Editing a nanobody against a DjlA domain protein

The target was the co-chaperone DjlA N-terminal domain-containing protein from Lentisphaerota.

Target sequence: MQPFDAQRFYGEISLAVTAFFSLNDKESLLIVGDLLGCLAEEADVLAQHADTPATARYQLAYDNLATVAKKLQINELLAMLNRLAKCDSPAHTGERKRVINEILKQLDAARALHSF

Starting nanobody, numbered sequentially along the chain: QVQLQESGGGLVQAGGSLRLSCAASGSVSGLLITDWDRQAPGKQRELVATIALNGKTRYADSVKGRFTISRDNAKNTVYLQMNSLKPEDTAVYYCNALIYSTPRPFSVYWGQGTQVTVSS

Backbone model:
Amino acid sequence: MQPFDAQRFYGEISLAVTAFFSLNDKESLLIVGDLLGCLAEEADVLAQHADTPATARYQLAYDNLATVAKKLQINELLAMLNRLAKCDSPAHTGERKRVINEILKQLDAARALHSF
Amino acid sequence: QVQLQESGGGLVQAGGSLRLSCAASGSVSGLLITDWDRQAPGKQRELVATIALNGKTRYADSVKGRFTISRDNAKNTVYLQMNSLKPEDTAVYYCNALIYSTPRPFSVYWGQGTQVTVSS
Repeated sequence: MQPFDAQRFYGEISLAVTAFFSLNDKESLLIVGDLLGCLAEEADVLAQHADTPATARYQLAYDNLATVAKKLQINELLAMLNRLAKCDSPAHTGERKRVINEILKQLDAARALHSF
Repeated sequence: QVQLQESGGGLVQAGGSLRLSCAASGSVSGLLITDWDRQAPGKQRELVATIALNGKTRYADSVKGRFTISRDNAKNTVYLQMNSLKPEDTAVYYCNALIYSTPRPFSVYWGQGTQVTVSS
């Protein structure tokens, strides 16, 4: 398992935007910021409902994150979401919370790098 | 609000052609990535074709060379040209799109589906 690397995660997201949208640098920065914000909002919903993963609110947030990550081929996020999908029972609550916290941590770090 | 509307489905004989349209309406700044999926009775939904804002495309192996996805950015519309249709192409075809809009950027929307039936 590679150690956490906010620069690599941010770079993957930034490259996804430029690879699919052919935008100039200004537009890419705006779009990357909006993308990170959108992902962070959905990840916050997962955290808020981490004790109740069967609820519609949790499932919708998971589905939104997974769909965006798949369409944009954000592989690091997809890997974390795949781990999260295996944590669907009460016995997995500890691991579920740990994976959600890692997602939030990587998104927060990427947003900090974007702001500078 | 954003809505996706499919059209162009119908009944066609094997070897025929149809052109499906997926039109986005509402507060749409751009169709970032649009997919056509299909679902036959009793089967799982499968990806048919993808087109990105920059024109990059991907196709399922079962439709390569027969289907063409294209886009008209001015109309916020994506098309699926289906040629050399086979009975195995019979399904409900769905478009779905990652849309950049305000206030909800990066939202995914689904259309209601359009039936394509290919008779032998």

Nothing here was measured: all structures and binding outcomes are computational predictions.

The first design, N96Y in the binder's CDR3, bound far less favorably than the starting nanobody in the modelled complex. N96 had hydrogen-bonded to target K71. With tyrosine, no reliable binding arrangement emerged, perhaps because the ring was too large for the space. The starting nanobody remained the working design.

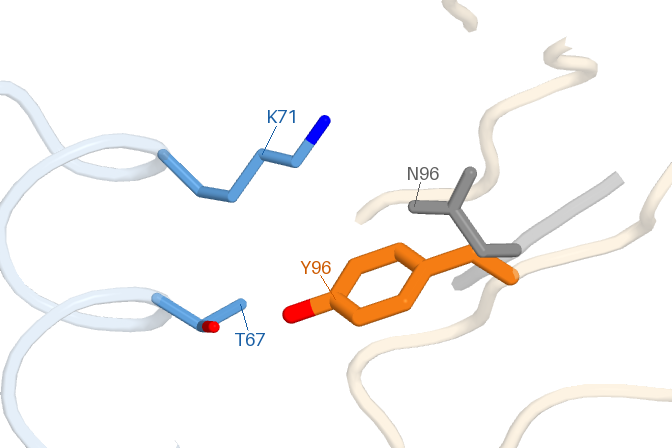
N96Y beside target T67 and K71, with the old side chain gray, the new one orange and target residues blue. Throughout, dashed lines are the polar contacts of just the one model drawn; the discussion ignores those that don't recur across predictions.

D35W+N54V+F106W left predicted binding about flat and was not kept. The binder sat differently on the target. In CDR1, W35 packed against target K71 where D35 had formed a salt bridge. In CDR2, V54 touched target E27 and I31, whereas N54 had hydrogen-bonded to the backbone of target A19 and F20. In CDR3, W106 retained target D34 and C38 but lost I31 and L35. The new arrangement may have offset these losses.

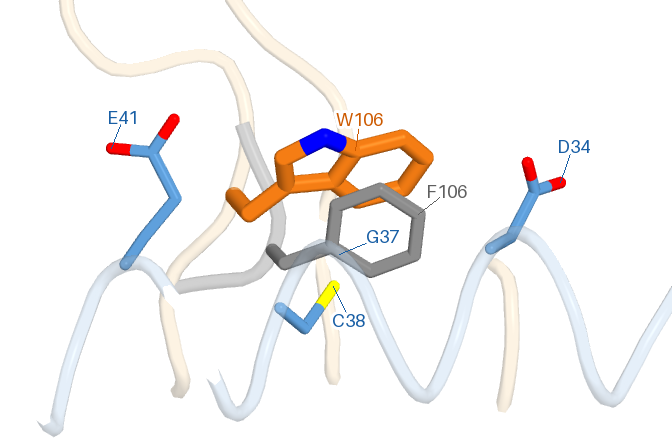
F106W near target D34, G37, C38 and E41, with the old binder laid onto the new pose.

After L98R in CDR3, the predicted affinity was far lower. Leucine had rested against target K71 and L72, and the arginine variant could not be placed with confidence. A positive charge probably sat badly beside a lysine and a hydrophobic side chain.

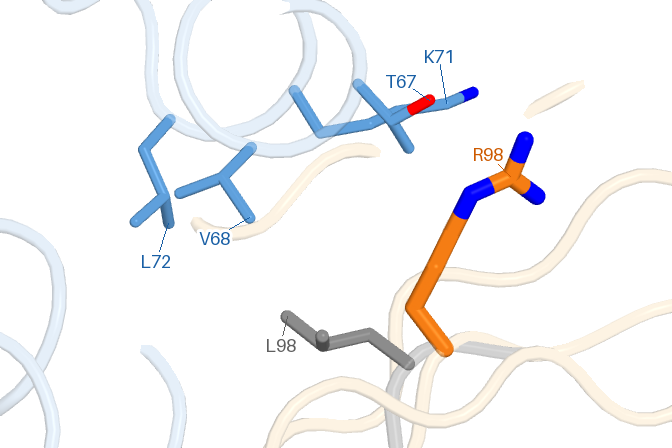
L98R among target T67, V68, K71 and L72.

A52S in CDR2 left the computed stability of the complex essentially unchanged and was set aside. Serine kept alanine's contact with target F20 and added a hydrogen bond to its backbone, while binder P105 reached target C38. The bond may only have repaid the cost of removing the hydroxyl from water.

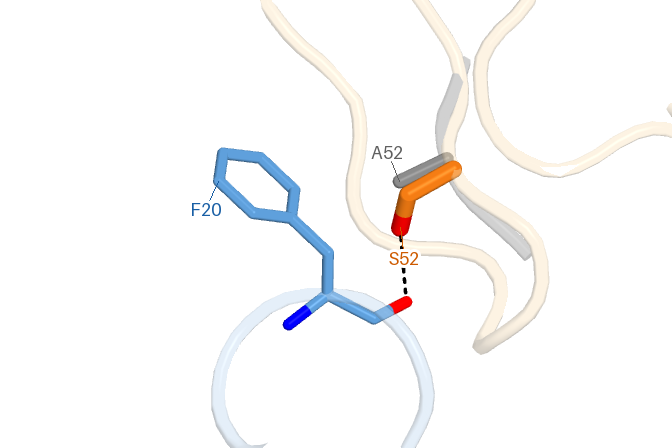
A52S beside target F20.

In the model, the CDR2 variant L53I bound about as favorably as the working design, so leucine stayed. Both isomers lay against target F21, suggesting that this hydrophobic contact tolerated either branching pattern.

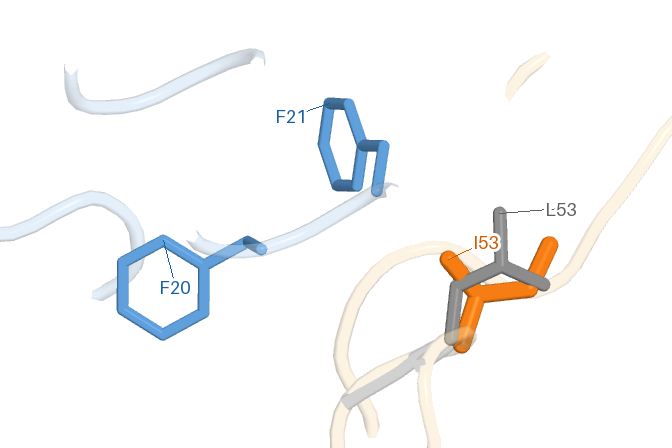
L53I beside target F20 and F21.

D35Q brought predicted binding down. It removed the charge behind the salt bridge to target K71, and no dependable pose was found. That charge probably helped in this arrangement; the earlier W35 design had managed without it, but with other edits and a different pose.

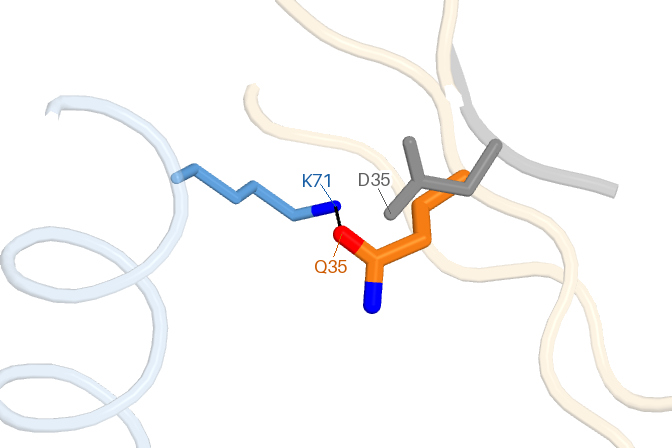
D35Q beside target K71.

After F106I, the predicted affinity was far higher, and this became the working design. Isoleucine kept phenylalanine's contacts with target D34, L35 and C38 but not I31. Elsewhere, binder I33 gained target F21, binder D35 packed against target K71, and binder N96 added a backbone hydrogen bond to that lysine. Binder L98 and V108 lost target L72 and K71, respectively. A smaller, branched hydrophobe may have let the binder settle better against the target's helices.

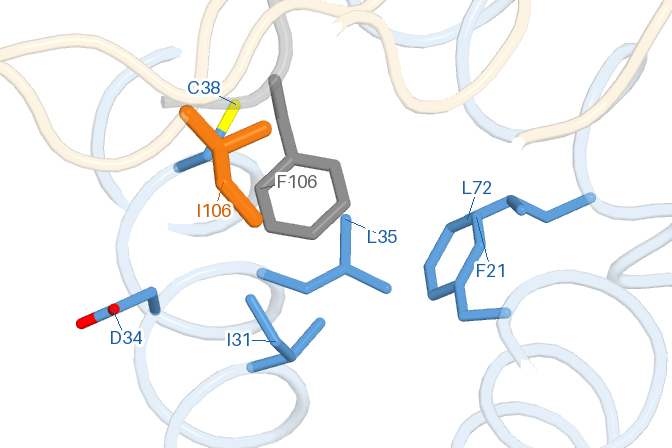
F106I with target F21, I31, D34, L35, C38 and L72.

R58N in CDR2 made no real difference to the stability of the modelled complex and was dropped. Arginine had only grazed target K70, K71 and Q73, and asparagine made no lasting contact, so there was apparently little to lose.

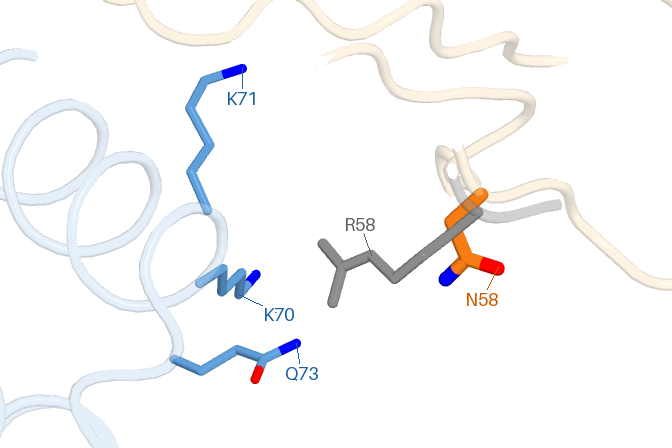
R58N near target K70, K71 and Q73.

The CDR1 variant I33Q was computed to bind far less favorably than the working design. Isoleucine had nestled against target F21, K71 and L72. Glutamine kept only K71, adding a hydrogen bond to its backbone, and binder N54 lost its packing and backbone-to-backbone bond with target F20. A polar amide seemed a poor substitute in this largely hydrophobic spot.

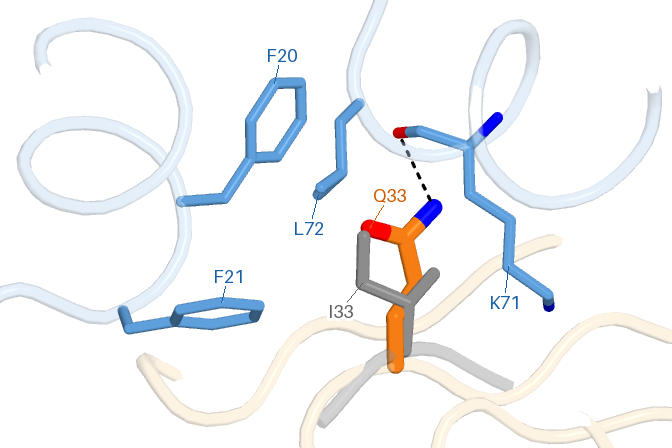
I33Q among target F20, F21, K71 and L72.

I106N sent predicted binding sharply down. Isoleucine had covered target D34, L35 and C38, whereas the asparagine variant found no convincing placement. Because the two side chains are similar in size, this suggested that the position needed hydrophobic character as well as modest bulk.

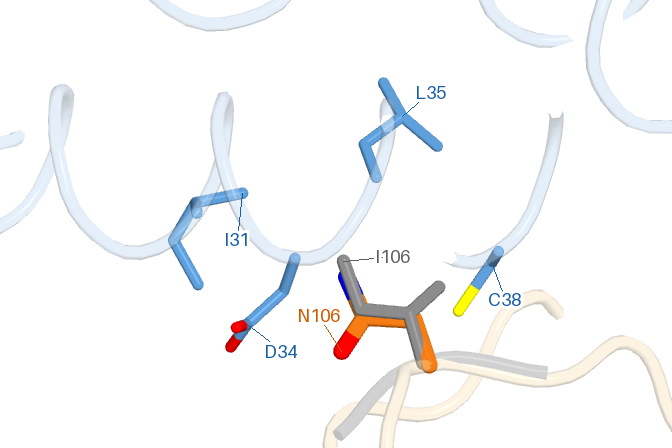
I106N near target I31, D34, L35 and C38.

After P105L in CDR3, the expected affinity was about the same, and proline was retained. Leucine gave up proline's contact with target D34, but binder R104 gained packing and a salt bridge there, which may have balanced the loss.

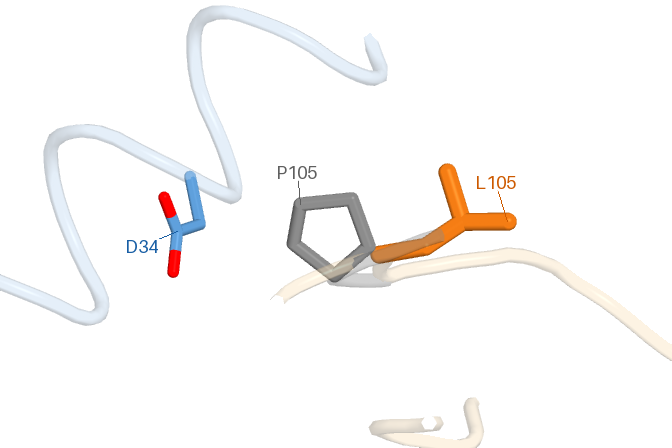
P105L near target D34.

Y100R in CDR3 stabilized the predicted complex and joined F106I in the working design. Tyrosine had touched target I31 and D34 and hydrogen-bonded to the latter. Arginine still lay against target I31 and made a salt bridge with D34. Its hydrocarbon stem and charged tip plausibly suited these neighboring hydrophobic and acidic residues.

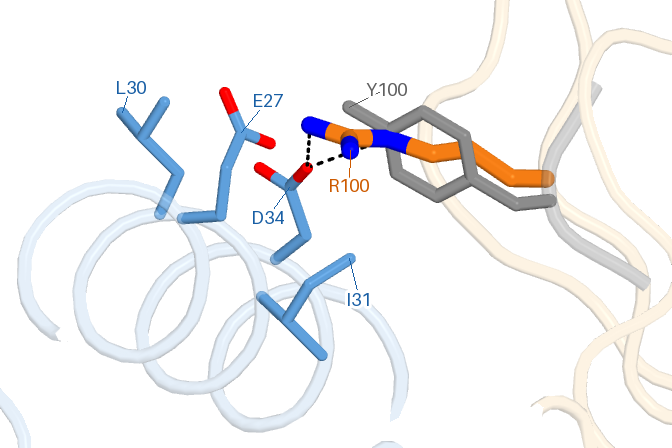
Y100R with target E27, L30, I31 and D34.

The R58E variant was modelled to bind about as favorably as the working design and was not adopted. Both side chains merely brushed target Q73, while binder L53 gained target L23 and binder I106 lost target C38. Positive, neutral and negative residues had now fared alike at binder position 58, consistent with a place at the rim of the interface.

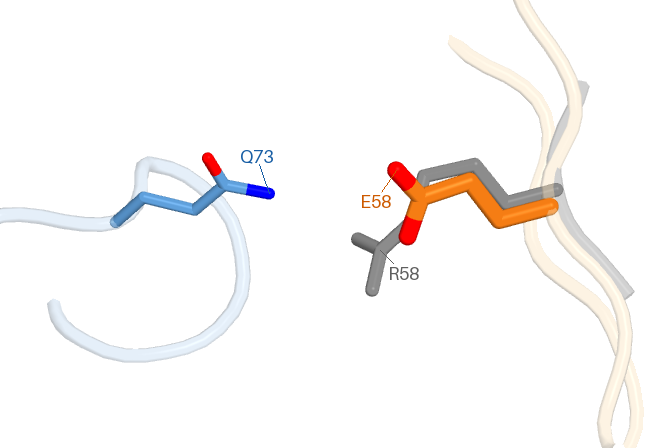
R58E near target Q73.

G30R+P103E+S107G raised predicted binding, and all three edits entered the working design. In CDR1, R30 formed a salt bridge with target E27 where glycine had made no persistent contact. In CDR3, position 103 stayed off the target and position 107 still only skimmed target C38. Binder L53 also gained target L23, binder N96 a hydrogen bond to target T67, and binder R104 a salt bridge to target E42, while binder V108 lost target T67. The new charge pairs offered a likely explanation, but no edit was tested alone.

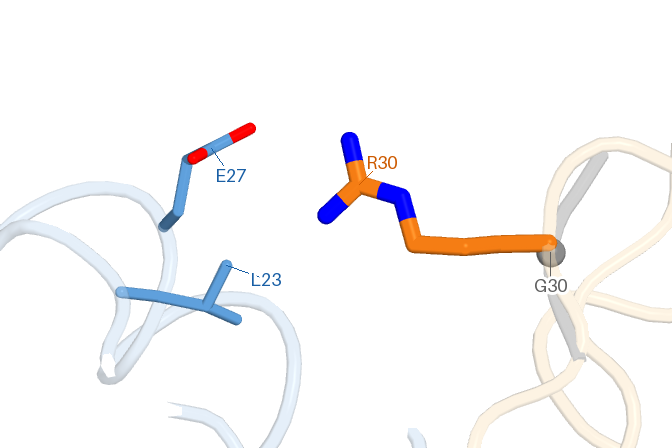
G30R near target L23 and E27.

When L53I was tried on this new working design, the predicted affinity was again about the same, and leucine stayed. Isoleucine held target F21 but lost L23, while binder R58 picked up target Q73. The contact with target L23 therefore looked dispensable.

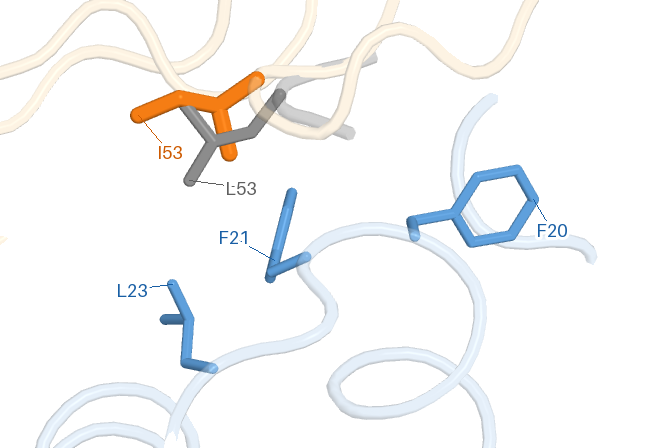
L53I with target F20, F21 and L23.

N54S destabilized the modelled complex. Asparagine had hydrogen-bonded to target S22 and to the backbone of target A19 and F20. Serine preserved the bonds to target F20 and the packing on F20 and F21, but lost A19 and S22, probably because it was too short to span them all.

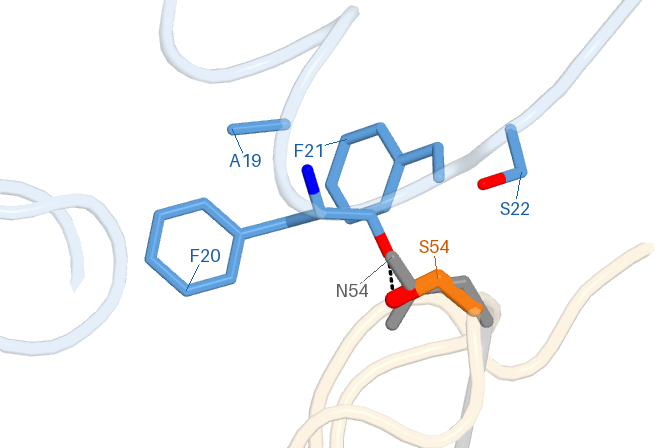
N54S beside target A19, F20, F21 and S22.

In the computed complex, the CDR3 variant R104D bound far less favorably than the working design. Arginine had formed salt bridges with target E41 and E42; aspartate made no stable contact and was presumably repelled by them. Binder N96 also lost its bond to target T67, and the binder's framework residue W110 lost target D63. New packing by binder L98 and V108, on target L72 and T67 respectively, did not compensate.

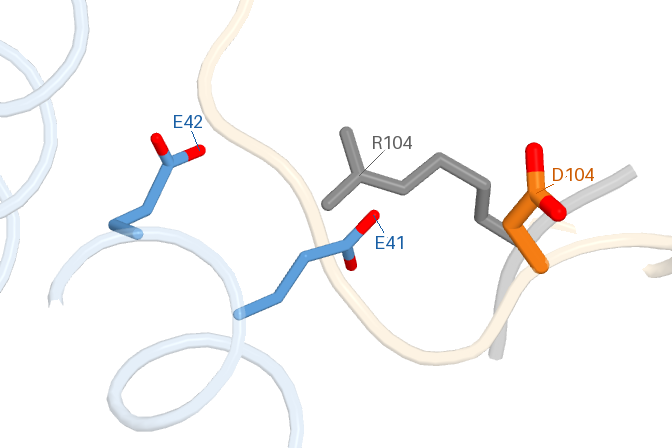
R104D near target E41 and E42.

With K56I+R100I+G107L, predicted binding fell steeply. In CDR2, I56 lost lysine's packing against target F20. Binder I100 kept target I31 but could not form the salt bridge to target D34, and binder L107 only grazed target C38 and E42. Binder L53, N54 and N96 lost their respective contacts with target L23, S22 and T67. The missing salt bridge may have mattered, but its share could not be separated from the rest.

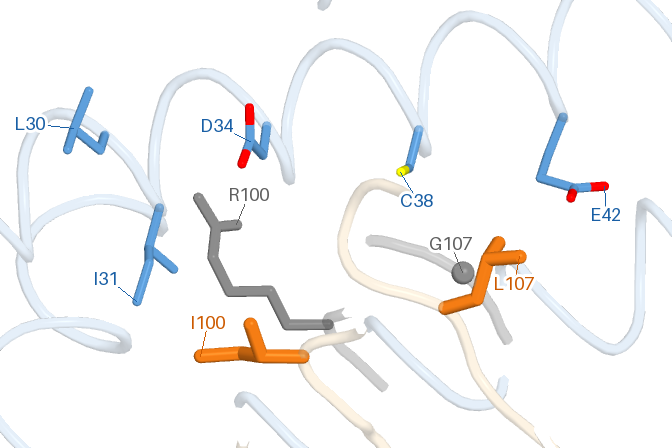
R100I and G107L with target L30, I31, D34, C38 and E42.

After R30F+N54Y+V108I, the computed affinity was far lower. Binder F30 lost the salt bridge to target E27, and binder Y54 traded asparagine's hydrogen bonds for packing on target L23. In CDR3, I108 kept target N64 and added C38 and V68. Binder T50, K56 and R58 gained contacts at target A19 or F20, but binder R100 lost target I31 and binder R104 lost target E42. The added packing apparently did not replace the polar interactions, though no single edit could be blamed.

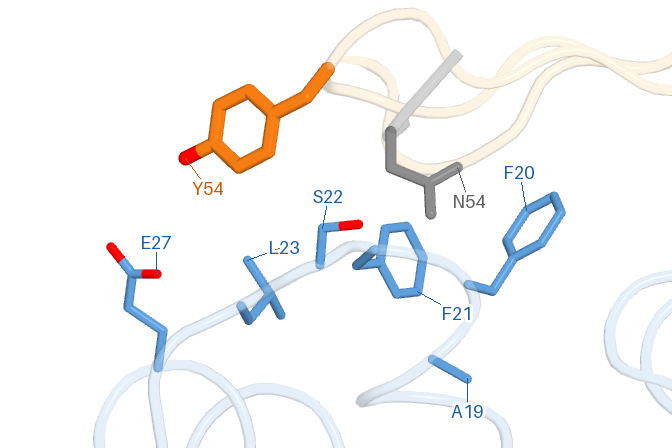
N54Y with target A19, F20, F21, S22, L23 and E27.

The best design overall carried G30R+Y100R+P103E+F106I+S107G. It was predicted to bind far better than the starting nanobody, with a confidently modelled interface.

Final sequence: QVQLQESGGGLVQAGGSLRLSCAASGSVSRLLITDWDRQAPGKQRELVATIALNGKTRYADSVKGRFTISRDNAKNTVYLQMNSLKPEDTAVYYCNALIRSTERPIGVYWGQGTQVTVSS

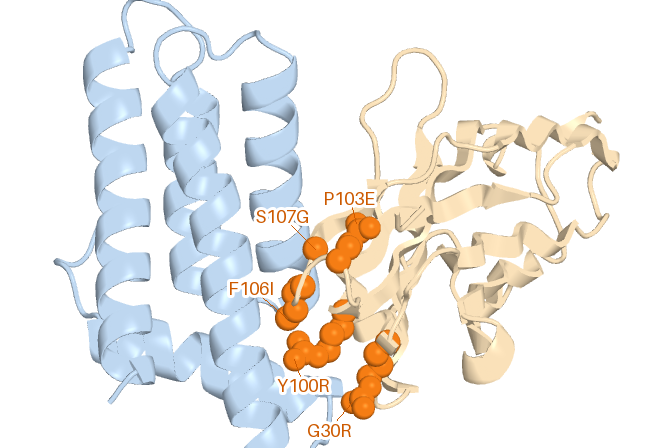
The final complex, with the target pale blue, the binder pale orange and side chains that differ from the start as orange spheres.

Against this target, the predictions favored hydrophobic anchors at binder positions 106 and 33. Binder I106 lay against target I31, D34, L35 and C38 in the final complex and had done far better than phenylalanine, while binder I33 met target F20, F21, K71 and L72. A polar amide at either position was very costly.

They also favored arginines facing the target's acidic residues: binder R100 at target D34, binder R104 at target E41 and E42, and, on evidence from combined edits only, binder R30 at target E27. Reversing the charge at binder position 104 was a change to avoid. Around target K71 the preference differed, with binder D35 and N96 worth keeping and both tyrosine at 96 and arginine at 98 strongly disfavored.

Finally, the predictions favored asparagine at binder position 54, where it hydrogen-bonded to target A19, F20 and S22. The substitutions tried at binder positions 52, 53, 58 and 105 made little difference, so these appeared to be the places with room for variation.